The binder covered a patch on a cyclophilin-type PPIase domain protein from crabs (Eubrachyura), made of an exposed strand near the C-terminus and the loops beside it. The starting design, a 72-residue minibinder, laid its third strand along that edge, with its helix alongside. All structures and binding effects here are computed estimates that only experiments could confirm.

Target sequence: MLVMDDLHQLSTQMKELVPACPPCLVFMDLAWPGSARRRVLIHLTHDTPRGQQFLLLCTGQQGPSYANTRLFKLVKEGRPGERVWGGDYEYNNGMGGAALLPDLDKGEYGKSTKAGGLWWWWGRGPARGAQFTITINDCPKGVERPVFGEVVEGLDSVEAAARHRPITEVTVVECGVVLWN

Starting binder: MIEIEFNVGGGFVRTLRYRDDGSGPIELSNNSDPPRWSRLKTPRARRAYLRHQRRVLRAIEAFLRRFRRRRR

Backbone model:
Amino acid sequence: MLVMDDLHQLSTQMKELVPACPPCLVFMDLAWPGSARRRVLIHLTHDTPRGQQFLLLCTGQQGPSYANTRLFKLVKEGRPGERVWGGDYEYNNGMGGAALLPDLDKGEYGKSTKAGGLWWWWGRGPARGAQFTITINDCPKGVERPVFGEVVEGLDSVEAAARHRPITEVTVVECGVVLWN
Amino acid sequence: MIEIEFNVGGGFVRTLRYRDDGSGPIELSNNSDPPRWSRLKTPRARRAYLRHQRRVLRAIEAFLRRFRRRRR
Repeated sequence: MLVMDDLHQLSTQMKELVPACPPCLVFMDLAWPGSARRRVLIHLTHDTPRGQQFLLLCTGQQGPSYANTRLFKLVKEGRPGERVWGGDYEYNNGMGGAALLPDLDKGEYGKSTKAGGLWWWWGRGPARGAQFTITINDCPKGVERPVFGEVVEGLDSVEAAARHRPITEVTVVECGVVLWN
Repeated sequence: MIEIEFNVGGGFVRTLRYRDDGSGPIELSNNSDPPRWSRLKTPRARRAYLRHQRRVLRAIEAFLRRFRRRRR
């Protein structure tokens, strides 16, 4: 049974337990018809606006959440730069996913050509700013992406999801944050 | 693996997962019902939703304090 003094103490300590910003570890569980759910573990590597936003959408603490969102696009299937898109918590079809944070294009983003990178297009404005890309095949030489995170476990799960047709049946059935190691 | 579900009504569900021997990570998951945020069209409705979320997070924090020492 909680009492008022315990609730005040709880609020203070909550800030110390849940990461406020990257670097941190988050996860998404992907599922589609005929599949058991499959874990994708993501390291949000630098304290960037998109990394901060991705964390907020995994926890849902500001309202919007990646839970129950779908992947909605597969690009360059089977070729260098193959990738999947997700994160439209508004319409679940790529037309929405408004940013939670301002100035998403400002920050010290990483640069990567490798499968597993999480990134999004510059200049997309706030209306679709919560969308993201996961690269599943290395980019062509000289093509670098402004990554805010990387898949550290379960890239094969994203690859399996990318083989499913239609890709829009692939759902993030659960997401969250790893609090301690 | 232990799972504890925090469900205070209104579709606000969070799950805490951890090993009962205290080893390994603690996960705080979000598996809420279909996106309720998109159904909240007014600032008042959104504020009410966020108040519920804070109540859930406070309950989770109280629970997590019991395990803080066991992880060292």

Each variant was compared with the baseline, the best design up to that point. Residues belong to the binder unless marked as the target's.

## Variant 1: positions 53 and 60

Two helix residues changed, Gln53 to Ser and Ile60 to Asn. Gln53 had grazed target Gly60, while Ile60 had no lasting contact. The pair was predicted to be damaging. The complex could not be modelled with confidence, so there were no reliable contacts to explain why.

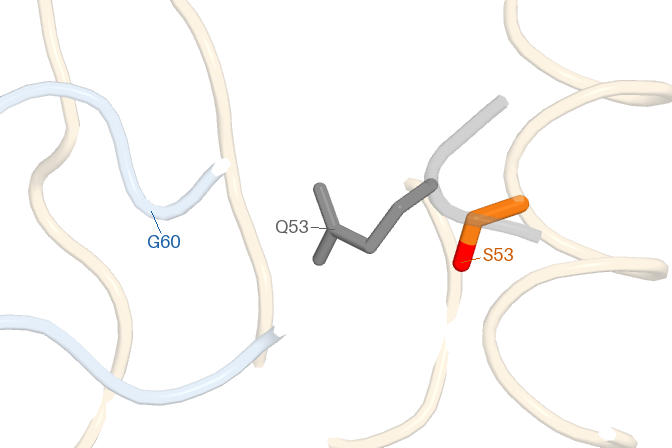
Gln53 to Ser near target Gly60, with the old side chain gray, the new one orange and target residues blue, as in all close-ups. In every panel, a dashed line is a polar contact in that particular model; a bond that most other predictions lack is treated as absent in the text.

## Variant 2: position 14

On the second strand, Arg14, which hydrogen-bonded to the backbone of target Thr59, became Tyr. Computed binding went up sharply, making this the baseline. Tyr14 kept the bond and also rested against Thr59, while Asn30 gained bonds to the backbone of target Cys58 and Cys175. The rigid ring probably helped by burying surface while still presenting a donor.

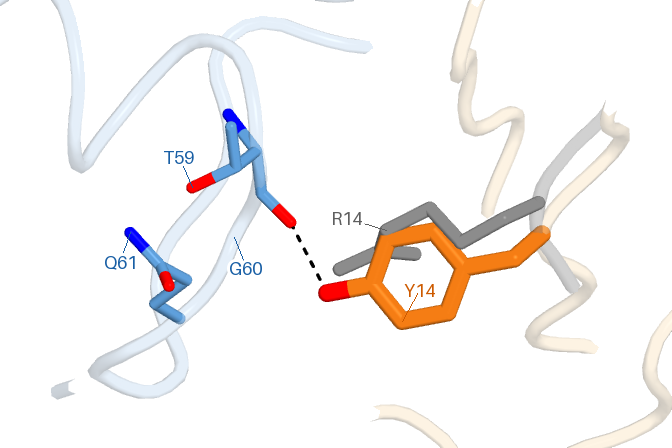
Arg14 to Tyr beside target Thr59, Gly60 and Gln61.

## Variant 3: positions 31 and 50

Next came Asn31 to Asp on the third strand and Leu50 to Phe in the helix. Asn31 had hydrogen-bonded to target Asn68, and Leu50 had touched target Gln62. Together they were predicted to be strongly deleterious. Asp31 lost that bond and sat against target Glu174, suggesting charge repulsion, though Phe50, now contacting target Leu7, may have contributed.

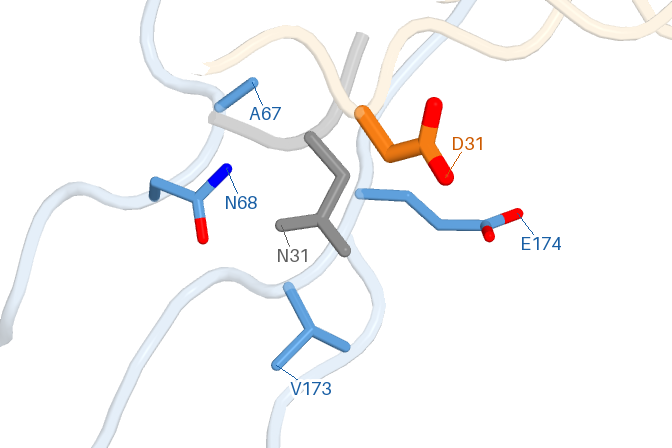
Asn31 to Asp near target Asn68 and Glu174.

## Variant 4: position 16

Leu16, a second-strand residue just brushing target Leu179, was changed to Asn. This was predicted to be very harmful. Asn16 made no persistent contact, the binder moved on the target, and Asn30 lost a bond to target Cys175. So light a contact hardly explains the effect; the leucine may have supported the binder's own fold.

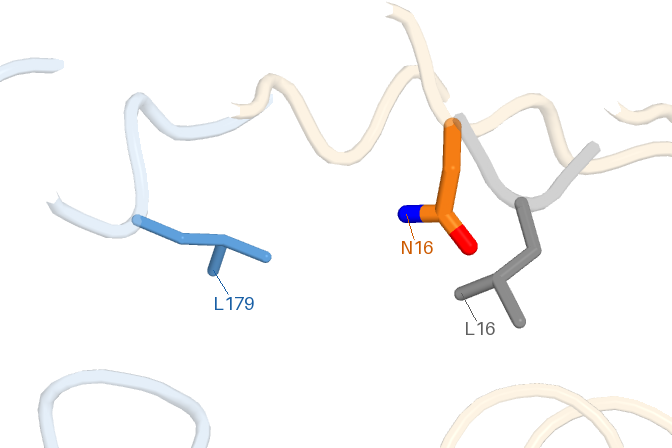
Leu16 to Asn near target Leu179.

## Variant 5: positions 29 and 53

This variant combined Ser29 to Gly with Gln53 to Asn. Ser29, on the third strand, had touched target Phe27 and hydrogen-bonded to target Glu174. Gln53, in this baseline, bonded to the backbone of target Gly60 and leaned on target Gln61. The combination was predicted to be advantageous and was carried forward.

Both new residues only skimmed the target, but Pro25 reached target Trp180, Asn31 met target Glu174, and Leu57 met target Gln61. Smaller side chains may have let the surfaces settle together, though neither substitution was tested alone.

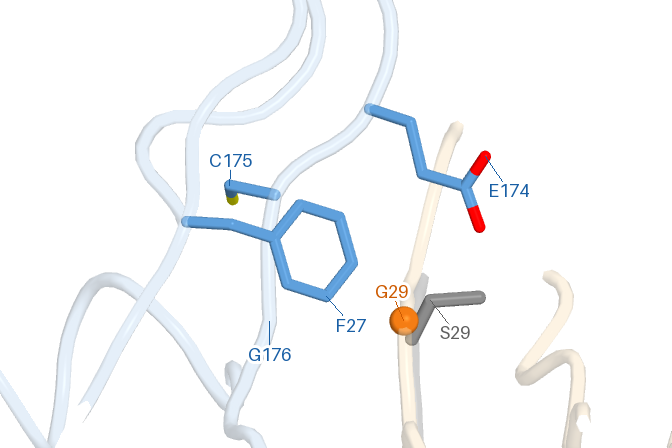
Ser29 to Gly opposite target Phe27, Glu174, Cys175 and Gly176.

## Variant 6: positions 30 and 61

Asn30 to Phe was paired with Glu61 to Ala. Asn30 had hydrogen-bonded to target Cys58, Ser65 and Cys175, and Glu61, in the helix, had lain against target Leu17. Computed binding went up, and both substitutions joined the baseline.

Phe30 kept the backbone pairing with Cys175 and nestled among target Thr59, Gly60, Ser65 and Ala67. Ala61 still touched Leu17, now joined by Ile60. Filling a hollow with a ring and removing a charge beside a leucine are both plausible gains, but their shares are unknown.

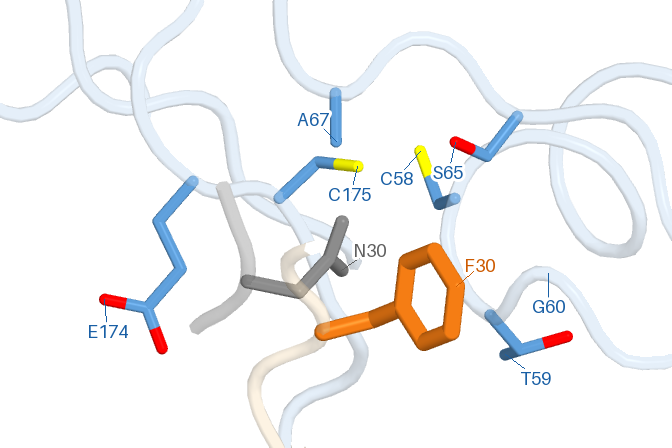
Asn30 to Phe among target Thr59, Gly60, Ser65, Ala67 and Cys175.

## Variant 7: positions 14 and 33

The substitutions were Tyr14 to Phe and Asp33 to Arg. Tyr14 had bonded to the backbone of target Thr59, and Asp33, in a loop, had touched target Asn68. The predicted effect was severely damaging. Lacking a hydroxyl, Phe14 lost the bond and only grazed Thr59, while Arg33 found no stable partner. Either loss could have mattered.

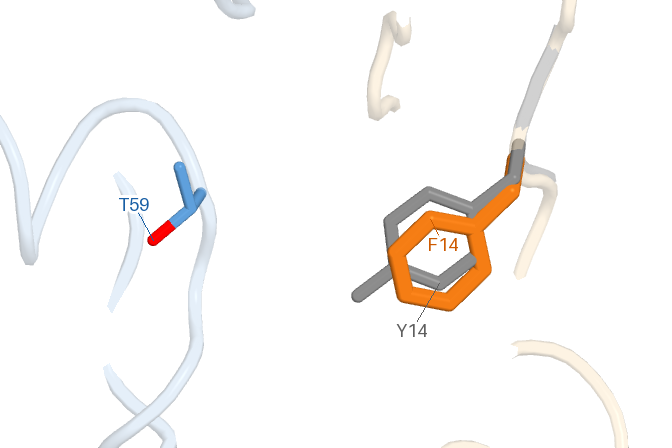
Tyr14 to Phe near target Thr59, with the old binder overlaid on the new pose.

## Variant 8: positions 17 and 27

Two strand charges were removed, Arg17 to Gln and Glu27 to Ala. Arg17 had formed a salt bridge with target Glu174, despite lying near target Arg37 and Arg39. Glu27 had bridged to target Arg39 and touched target Phe27. Computed binding went down. Gln17 hydrogen-bonded to Arg39 and Glu174, but Ala27 made only glancing contacts. Relieving the repulsion apparently did not repay the lost salt bridges and packing.

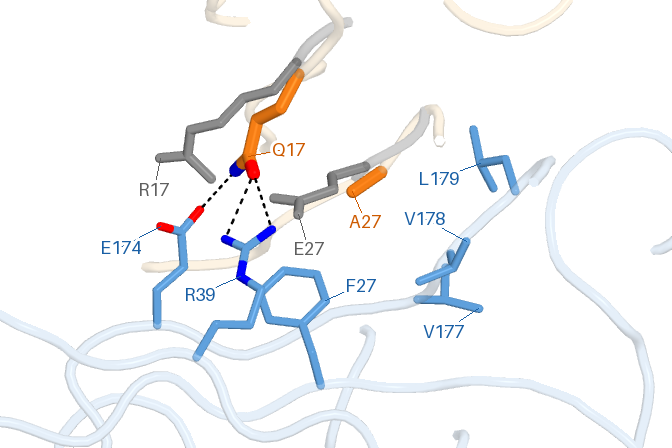
Arg17 to Gln and Glu27 to Ala near target Phe27, Arg39 and Glu174, with the old binder overlaid on the new pose.

## Variant 9: position 64

Leu64, a helix residue in light contact with target Leu17, became Lys. The substitution was predicted to be deleterious. Lys64 lay against target Leu179, while Leu28 lost its side-chain contact with target Val177 and Arg68 its bond to target Trp180. A polar group probably suited this greasy patch poorly.

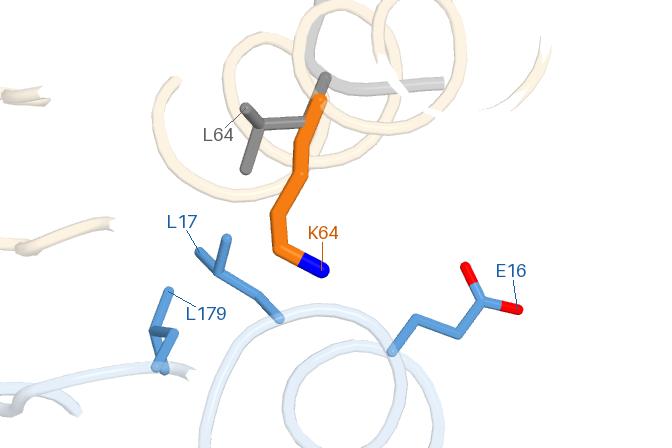
Leu64 to Lys near target Leu17 and Leu179, with the old binder overlaid on the new pose.

## Variant 10: positions 49 and 69

Here Tyr49 went to Gly and Arg69 to Leu. Tyr49 had brushed target Gly63, and Arg69, in the tail, had no regular partner. Computed binding fell steeply. Neither new residue held a contact, and Ile60 left target Leu17. The contacts explain little, although glycine may have destabilized the helix.

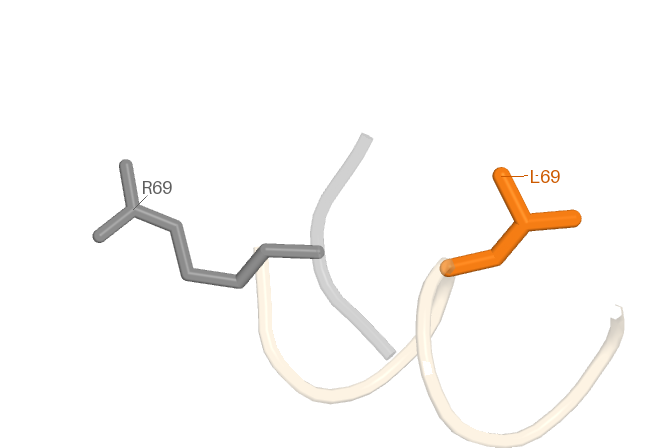
Arg69 to Leu, with the old binder overlaid on the new pose and no target residue close enough to draw.

## Variant 11: positions 28 and 66

Leu28 to His came with Arg66 to Lys. Leu28 had sat against target Leu17 and Val177, pairing with the latter's backbone, whereas Arg66 had no lasting contact. This was predicted to be highly harmful. His28 kept those contacts and bonded to the Leu17 backbone, but the binder shifted and Tyr14 lost its bond to target Thr59. A polar ring in a hydrophobic spot seems a likelier cause than the conservative change at 66.

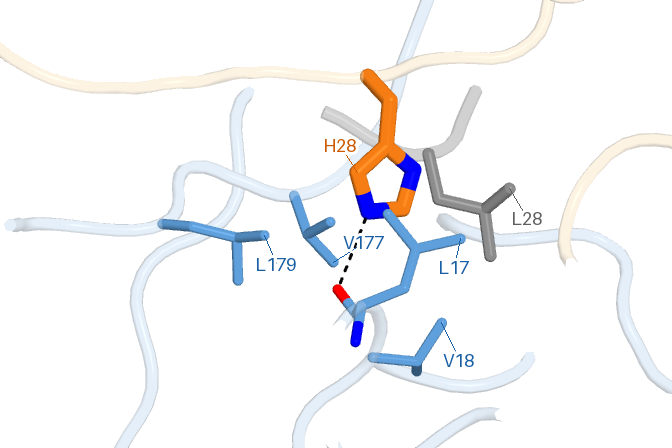
Leu28 to His near target Leu17, Val177 and Leu179.

## Variant 12: positions 32 and 67

Ser32 became Pro and Phe67 became Tyr. The loop backbone at Ser32 had bonded to target Asn68, while Phe67 had no consistent contact. The prediction was strongly deleterious. Pro32 kept the bond and touched target Ala67, which Phe30 lost, and Tyr67 grazed target Asn181. Proline may have distorted the loop, though the added hydroxyl cannot be excluded.

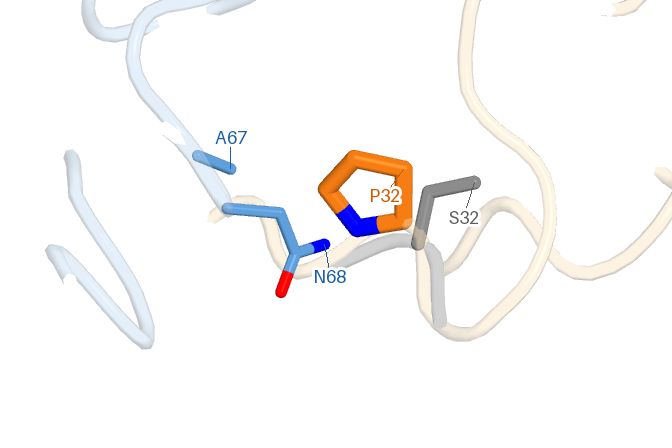
Ser32 to Pro near target Ala67 and Asn68, with the old binder overlaid on the new pose.

## Variant 13: positions 14 and 67

Tyr14 to Phe was now combined with Phe67 to Arg. Of the old residues, only Tyr14 had a steady contact, its bond to target Thr59. Computed binding dropped a long way. That bond vanished again, and Arg67 engaged nothing. The repeat points to the hydroxyl, without isolating it, since both variants that altered Phe67 also fared badly.

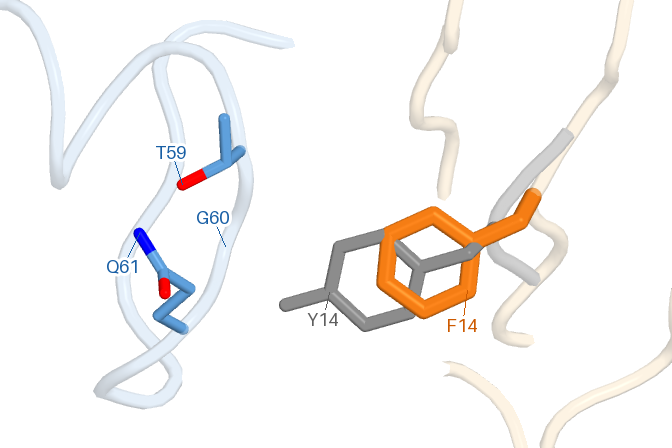
Tyr14 to Phe beside target Thr59, Gly60 and Gln61.

## Variant 14: positions 65 and 66

Two helix arginines without stable target contacts were replaced, Arg65 to Tyr and Arg66 to Gln. The pair was predicted to be harmful. Tyr65 reached target Gln9 and Leu10, Gln66 stayed free, and Ile60 lost target Leu17. The contacts offer no clear explanation.

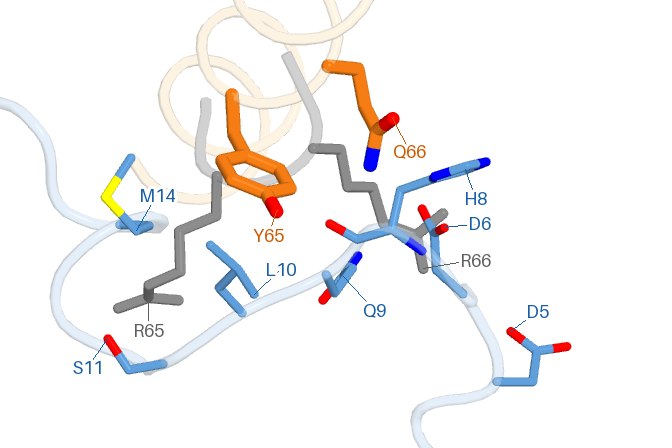
Arg65 to Tyr and Arg66 to Gln near target Gln9 and Leu10.

## Variant 15: positions 28 and 64

Leu28 to Val accompanied Leu64 to Gln. Leu28 had contacted target Leu17 and Val177, and Leu64 had grazed target Leu17. This was predicted to be very damaging. Val28 held Val177 but no longer reached Leu17, which Gln64 now touched. As with the earlier changes at these positions, the patch probably preferred leucine's reach and nonpolar character.

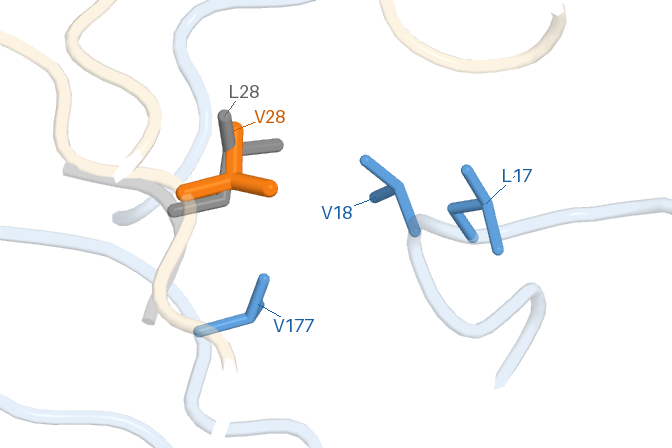
Leu28 to Val near target Leu17, Val18 and Val177.

## The resulting design

Variant 6 was the best overall, with a confidently modelled interface and far better predicted binding than the start. It carried Arg14 to Tyr, Ser29 to Gly, Asn30 to Phe, Gln53 to Asn and Glu61 to Ala.

Final binder: MIEIEFNVGGGFVYTLRYRDDGSGPIELGFNSDPPRWSRLKTPRARRAYLRHNRRVLRAIAAFLRRFRRRRR

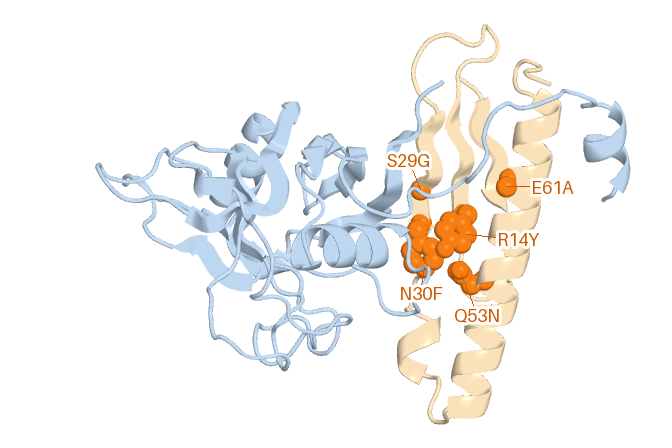
The final complex, with the target pale blue, the binder pale orange and side chains that differ from the start as orange spheres.

The predictions favored a strand whose backbone at 26, 28 and 30 paired with target Leu179, Val177 and Cys175. Position 14 did best with Tyr, offering both a ring and a donor to target Thr59, the only gain traced to a single substitution. Phe30 and the smaller Gly29 and Asn53 were favored within their pairs.

Around target Leu17, the predictions favored nonpolar side chains: Leu28, Leu57, Ile60, Ala61 and Leu64. They also supported keeping Arg17 and Glu27 opposite target Glu174 and Arg39, and the Asn31 to Asp33 stretch against target Asn68.

They argued against polar replacements at 16, 28 and 64 and, with less certainty because these came in pairs, against an acid at 31, proline at 32, glycine at 49, or losing the Tyr14 hydroxyl.